# A nanobody against a DUF2187 protein

This site on a DUF2187 domain-containing protein from Bacillales posed a mixed chemical problem. Aromatic and aliphatic side chains lay on β-strands among acidic groups, so a binder had to cover nonpolar surface without leaving buried charges or backbone groups unpaired.

Target sequence: MFHIGDCVVFACDGARGIVLEVNDHSCHVLWEDRFVSWEKKELLTIDEELTKRQTIRVSSNVNHPL

Starting nanobody: EVQLVESGGGVVQPGGSLRLSCAASGFTSGIRRMYWYRQAAGIERELIASIRSDGKTGYVDSVKGRFTISRDNSENTMYLQMNSLRAEDTGLYYCTALVPLSSTGSGVESRRYWGQGTLVTVSS

In silico complex, binder last:
Amino acid sequence: MFHIGDCVVFACDGARGIVLEVNDHSCHVLWEDRFVSWEKKELLTIDEELTKRQTIRVSSNVNHPL
Amino acid sequence: EVQLVESGGGVVQPGGSLRLSCAASGFTSGIRRMYWYRQAAGIERELIASIRSDGKTGYVDSVKGRFTISRDNSENTMYLQMNSLRAEDTGLYYCTALVPLSSTGSGVESRRYWGQGTLVTVSS
């Protein structure tokens, strides 16, 4: 199950990104190279360890206005 | 208008090779990512390979070591070299491309374009 803020990996090529938005079939992902795309959920894996680190780092609910 | 045209499909025996091409036209900015998908009858399209504008490639396990994705220096044409073909590789092969659409506050939004597909049949 995907949530906004999850750290994900594109399984095919290992690209890393952060989930911006989730719908029934896809995630809207901001990739490391700043490209944004919708990708099917079955093409993504959640990096639970990296997601935990991101959550700890932003546990104060800091919003990035950029 | 952006168009993607696949070519190179055909009928080949198991163990054979084919080289697919995807020619992109009608765009004014660089294509960020390109992919090959395939669709067997009665099944949803599946991703098989990807290539990024920086040249980094990826493959699903079912094609690793047999298929090679590449792009030319202009980033307008993508290729898929398919070796050691098997019956389960039979299907309609689509290229797709992510093209920059607009900047957002977070990044660069993309639009996905699809070709019409080229048929690959692997049969004895």

Nothing was measured: all structures were predicted, and each outcome came from comparing how the modelled interfaces scored. Numbering is sequential along each chain and follows no antibody scheme.

In the starting model, the nanobody's CDR3 paired with the backbone of target R34 and V36, while CDR1 and CDR3 side chains gathered around target F35. CDR2 met the target loop carrying C12 and D13.

## Across the three binding loops

The first mutant, Y59I+S106L, was computed to be favorable. In CDR2, Y59 had made a backbone hydrogen bond to target C12, which isoleucine only grazed. In CDR3, position 106 exchanged a backbone hydrogen bond to target R34 for leucine packing against target L20. That nonpolar contact may have paid for the lost bonds, but neither mutation was tested alone. This became the current lead.

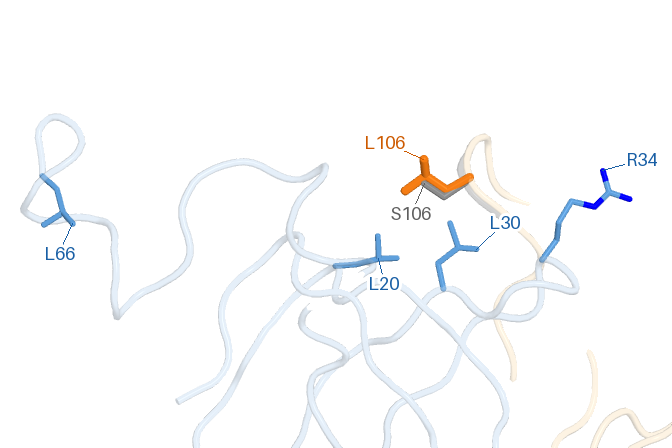
S106L beside target L20, L30, R34 and L66, with the old side chain gray, the new one orange and target residues blue. Only one of the repeated predictions is pictured each time, with dashes for its possible hydrogen bonds; the text follows the consensus of the predictions, so the two can differ.

Y35R+L98Q+R112Y was superior by the score and was carried forward. In CDR1, arginine kept the tyrosine's packing on target F10 and turned its hydrogen bond to target E39 into a salt bridge. In CDR3, Y112 hydrogen-bonded to that glutamate, replacing R112's salt bridge to it and bond to the backbone of target W38. Q98 lay against target F35, as leucine had. Binder S50 and R52 gained contacts with target D13, while binder R32 lost a salt bridge to target D33. No single mutation could be credited.

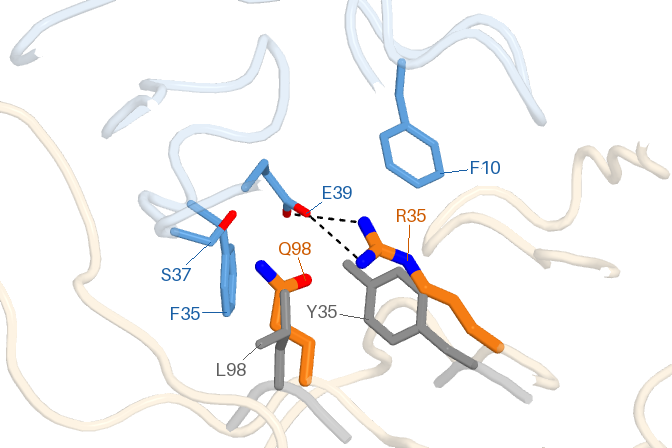
Y35R and L98Q with target F10, F35, S37 and E39.

## Around target F35

R32V+G107E scored as inferior to the current lead. Valine preserved CDR1's contact with target F35, and E107 in CDR3 packed against target L30 and V36, which glycine had only brushed. A carboxylate on nonpolar surface may have cost more in lost hydration than it returned, although R32V could also have contributed.

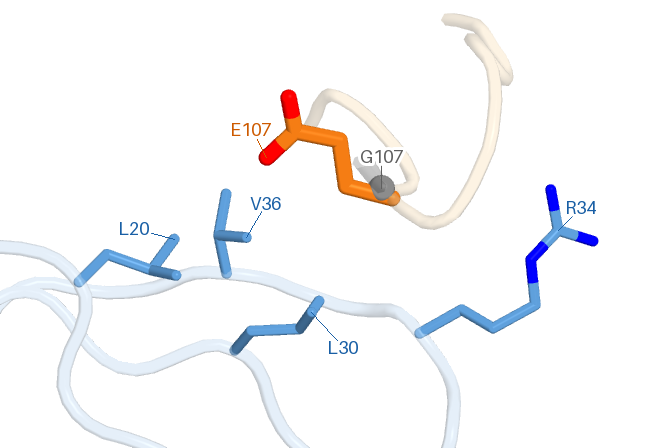
G107E with target L20, L30, R34 and V36.

V108T alone was computed to be strongly unfavorable. Like valine, threonine paired with the backbone of target R34 and V36 and rested on target F35, so the contacts did not explain the drop. The two side chains have nearly the same shape, suggesting that a hydroxyl was a poor substitute for a methyl at this CDR3 position.

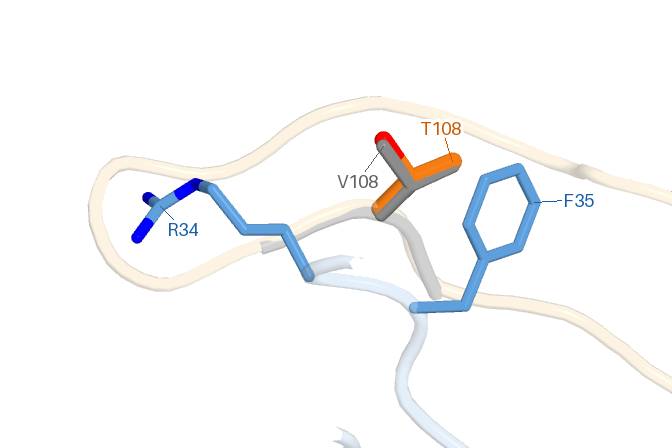
V108T with target R34 and F35.

By the score, P100L was far inferior. Both residues packed against target F35, but with leucine in CDR3, binder S50 and R52 lost their hydrogen bonds to target D13, while CDR1 gained contacts with target F10, W31 and D33. Proline's ring may have held CDR3 in a shape that suited the wider interface.

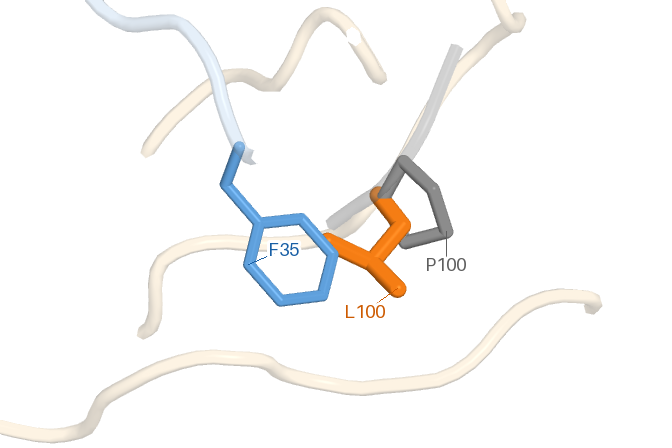
P100L with target F35.

R32G+S53K+T57S left the score essentially unchanged and was not kept. Glycine gave up most of the contact with target F35. In CDR2, K53 lost serine's hydrogen bond to target D33, and position 57 stayed at the fringe of target D13. Binder R33 gained packing on target F10 as binder V108 slipped off target F35. The lost contacts were apparently dispensable or compensated.

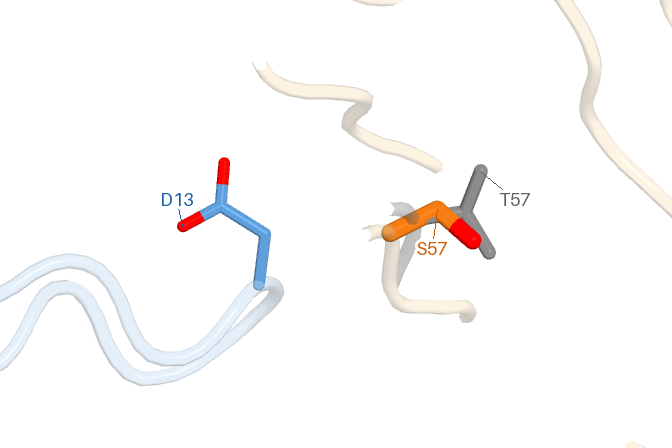
T57S with target D13.

## The CDR3 strand and its flanks

G58K+G107A+S110R was computed to be highly unfavorable. The complex could not be modelled with confidence, leaving the new contacts unknown. Previously, the glycines had lightly touched the target, G58 at the C12 loop and G107 near V36, while binder S110 lay against target F35 and bonded to the backbone of target V36. Larger side chains may not have fitted.

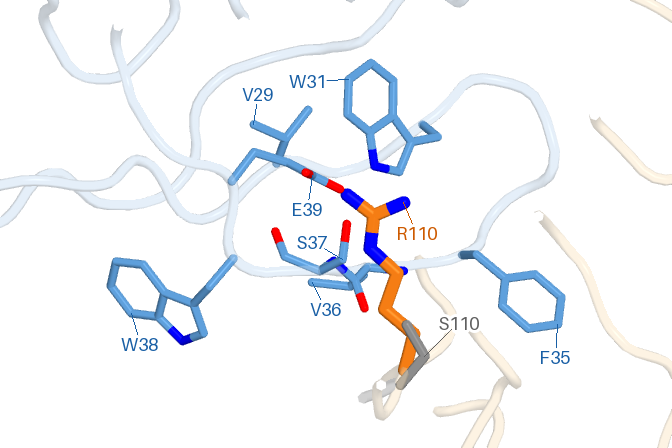
S110R laid onto the earlier design's pose, with target residues including W31, F35, V36 and S37.

R32V+S110M also proved far inferior by the score. Both positions still packed on target F35, and M110 kept the backbone pairing with target V36. Methionine, however, lacked the hydroxyl through which serine had made an additional bond to that backbone, and CDR2's hydrogen bonds to target D13 disappeared. The hydroxyl's loss was a plausible cause, though it was not isolated.

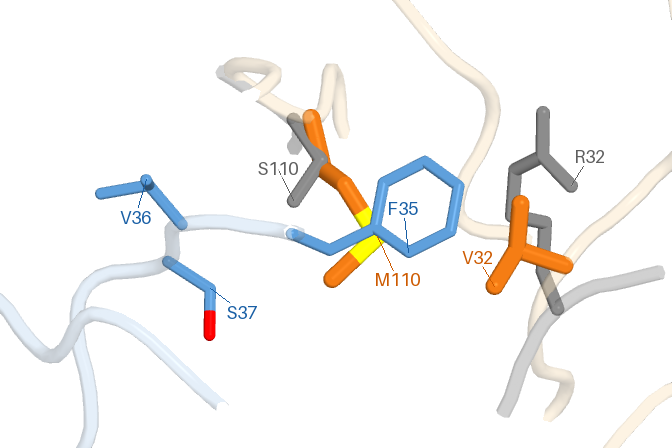
S110M and R32V with target F35, V36 and S37.

For R35Y+I59Y+E109R, the computed effect was strongly unfavorable, and no reliable binding mode emerged. Two mutations restored starting tyrosines, one removing the arginine paired with target E39. The third reversed the charge of E109, which had hydrogen-bonded to target H28 and lain against target V36. Arginine cannot replace glutamate as a hydrogen-bond acceptor, which may have mattered.

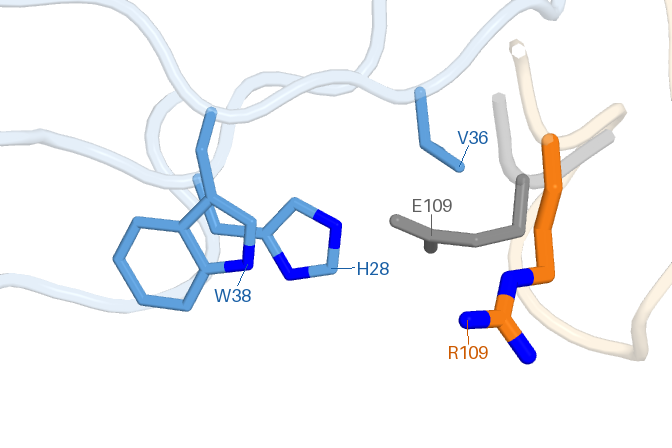
E109R with target H28, V36 and W38.

R35Y+G107S+Y112Q came out far inferior to the current lead by the score. Y35 still packed on target F10 but offered no salt bridge to target E39, and Q112 lost tyrosine's hydrogen bond to that carboxylate. S107 made no persistent contact where glycine had made faint ones, and binder R52 released the backbone of target D13. Binder Q98 picked up a bond to target E39, apparently too little to compensate.

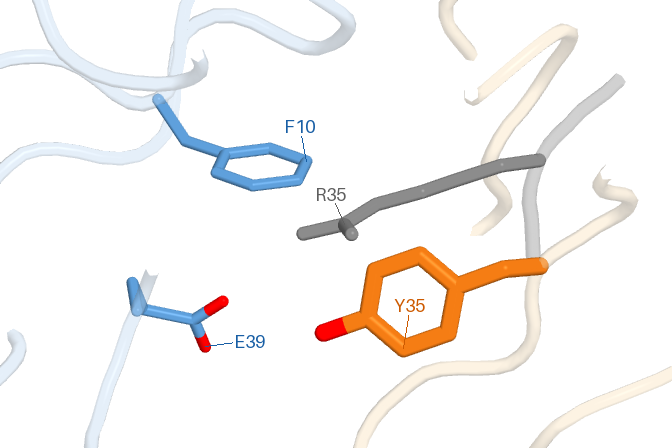
R35Y with target F10 and E39.

G58Y+V108P was computed to be very unfavorable, with the nanobody's placement uncertain. Proline has no amide hydrogen, so it probably could not reproduce valine's backbone pairing with target R34 and V36. Tyrosine also added bulk where G58 had skimmed target C12 and D13.

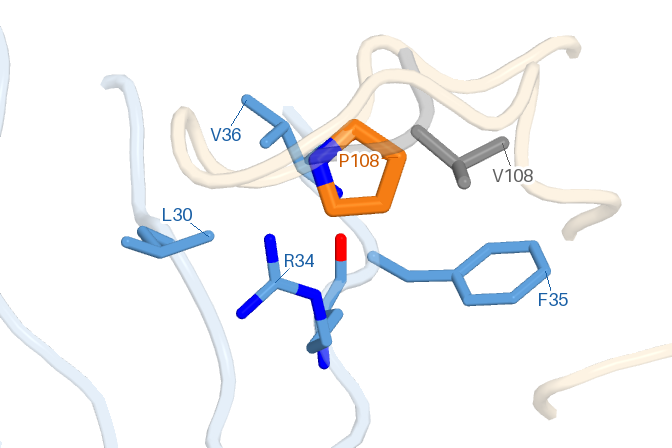
V108P laid onto the earlier design's pose, with target L30, R34, F35 and V36.

The score placed P100T+V108I as far inferior, and the model gave no trustworthy contacts. Both original residues had rested on target F35. Isoleucine is a conservative replacement for valine, but its effect could not be separated from removal of the proline, already costly in P100L.

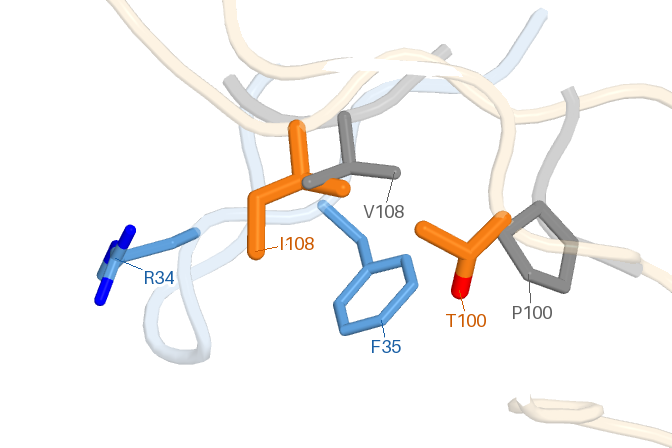
V108I and P100T with target R34 and F35.

S50Y+V108W was likewise computed to be strongly unfavorable and yielded no dependable complex. S50 had nestled against target C12 and D13, hydrogen-bonding to the aspartate, while V108 had lain along the target strand. A large aromatic ring at either position could have obstructed that close approach.

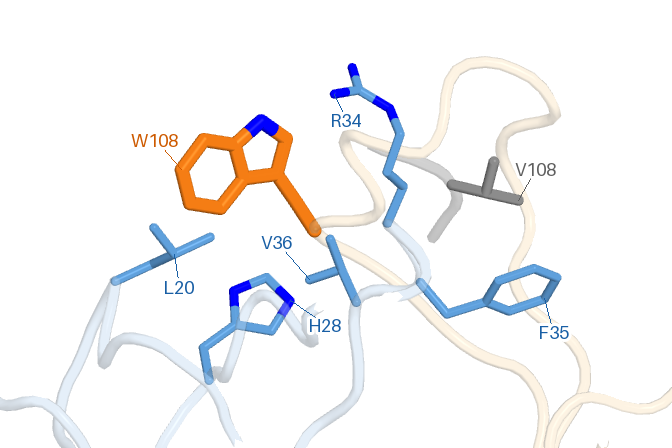
V108W laid onto the earlier design's pose, with target L20, H28, R34, F35 and V36.

S50A+V108D was inferior by the score. Alanine still touched target D13 but could not hydrogen-bond to it, and binder R52 lost its bond there too. D108 kept the strand pairing but left target F35. Why this pair cost less than V108T alone was not evident from the contacts.

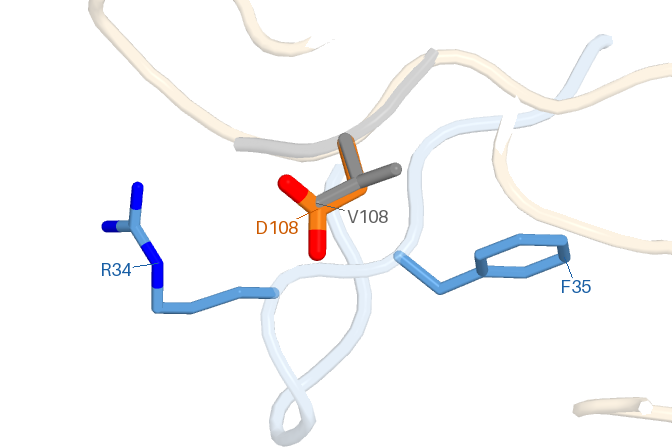
V108D with target R34 and F35.

## Target E39 and the neighboring strand

R35A was computed to be favorable and became the current lead. Alanine made no lasting target contact, giving up both the packing on target F10 and the salt bridge to target E39. Binder R32 gained packing on target W31 and D33 and a salt bridge to the latter, while binder Q98 and V108 came off target F35. The smaller side chain may have let CDR1 settle more comfortably, outweighing arginine's direct contacts.

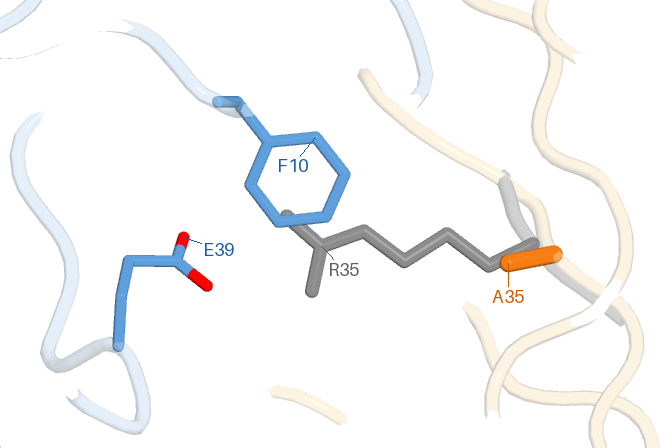
R35A with target F10 and E39.

Against that lead, G107S+V108D+E109L was far inferior by the score and could not be placed reliably. It enlarged a glycine lying near target R34 and V36, put a charge on the paired strand and removed the carboxylate bonded to target H28. Any of these could have contributed.

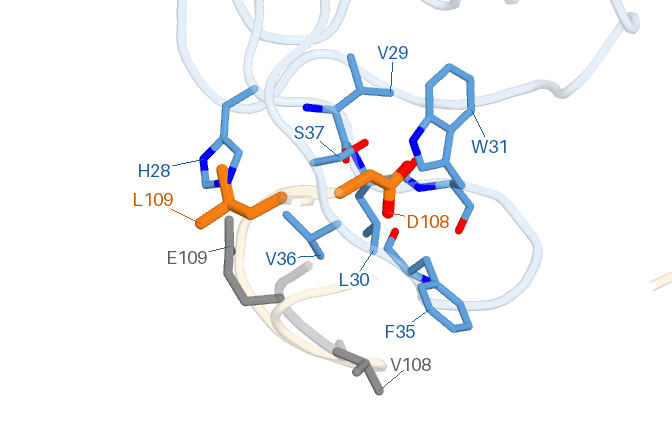
E109L and V108D laid onto the earlier design's pose, with target residues including H28, L30, F35 and V36.

## The whole interface

The best design was the R35A mutant, which differed from the start by Y35A+Y59I+L98Q+S106L+R112Y. It was far superior to the starting nanobody by the score, and its interface was predicted with confidence.

Final sequence: EVQLVESGGGVVQPGGSLRLSCAASGFTSGIRRMAWYRQAAGIERELIASIRSDGKTGIVDSVKGRFTISRDNSENTMYLQMNSLRAEDTGLYYCTAQVPLSSTGLGVESRYYWGQGTLVTVSS

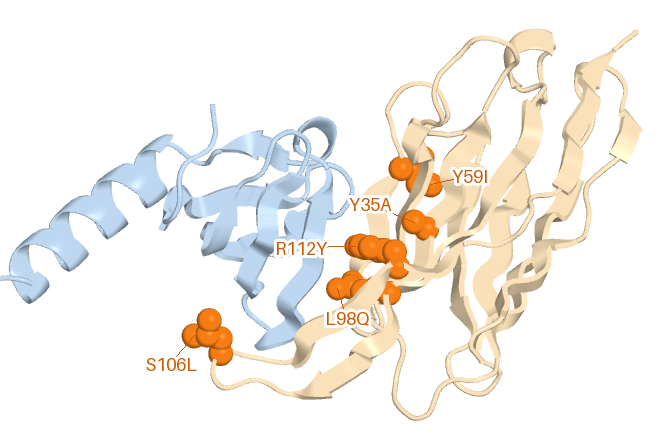
The final complex, with the target pale blue, the binder pale orange and side chains that differ from the start as orange spheres.

The predictions favored a CDR3 paired with the backbone of target R34 and V36. That meant nonpolar valine at binder position 108, glutamate at 109 facing target H28, and a small hydroxyl-bearing serine at 110, with proline at 100 against target F35. The evidence was cleanest for V108 and P100, which were each mutated alone.

Around that core, the favored design met target D13 with S50 and R52, and target E39 with Y112, while binder R33 formed salt bridges to both acids. Framework L47, never varied, covered target F10, C12 and L43. At binder position 35, alanine was preferred to arginine despite making less contact. The predictions argued against polar replacements for V108, removal of P100 and, less certainly because the mutations came in combination, added bulk at binder positions 50, 58, 107, 108 and 110.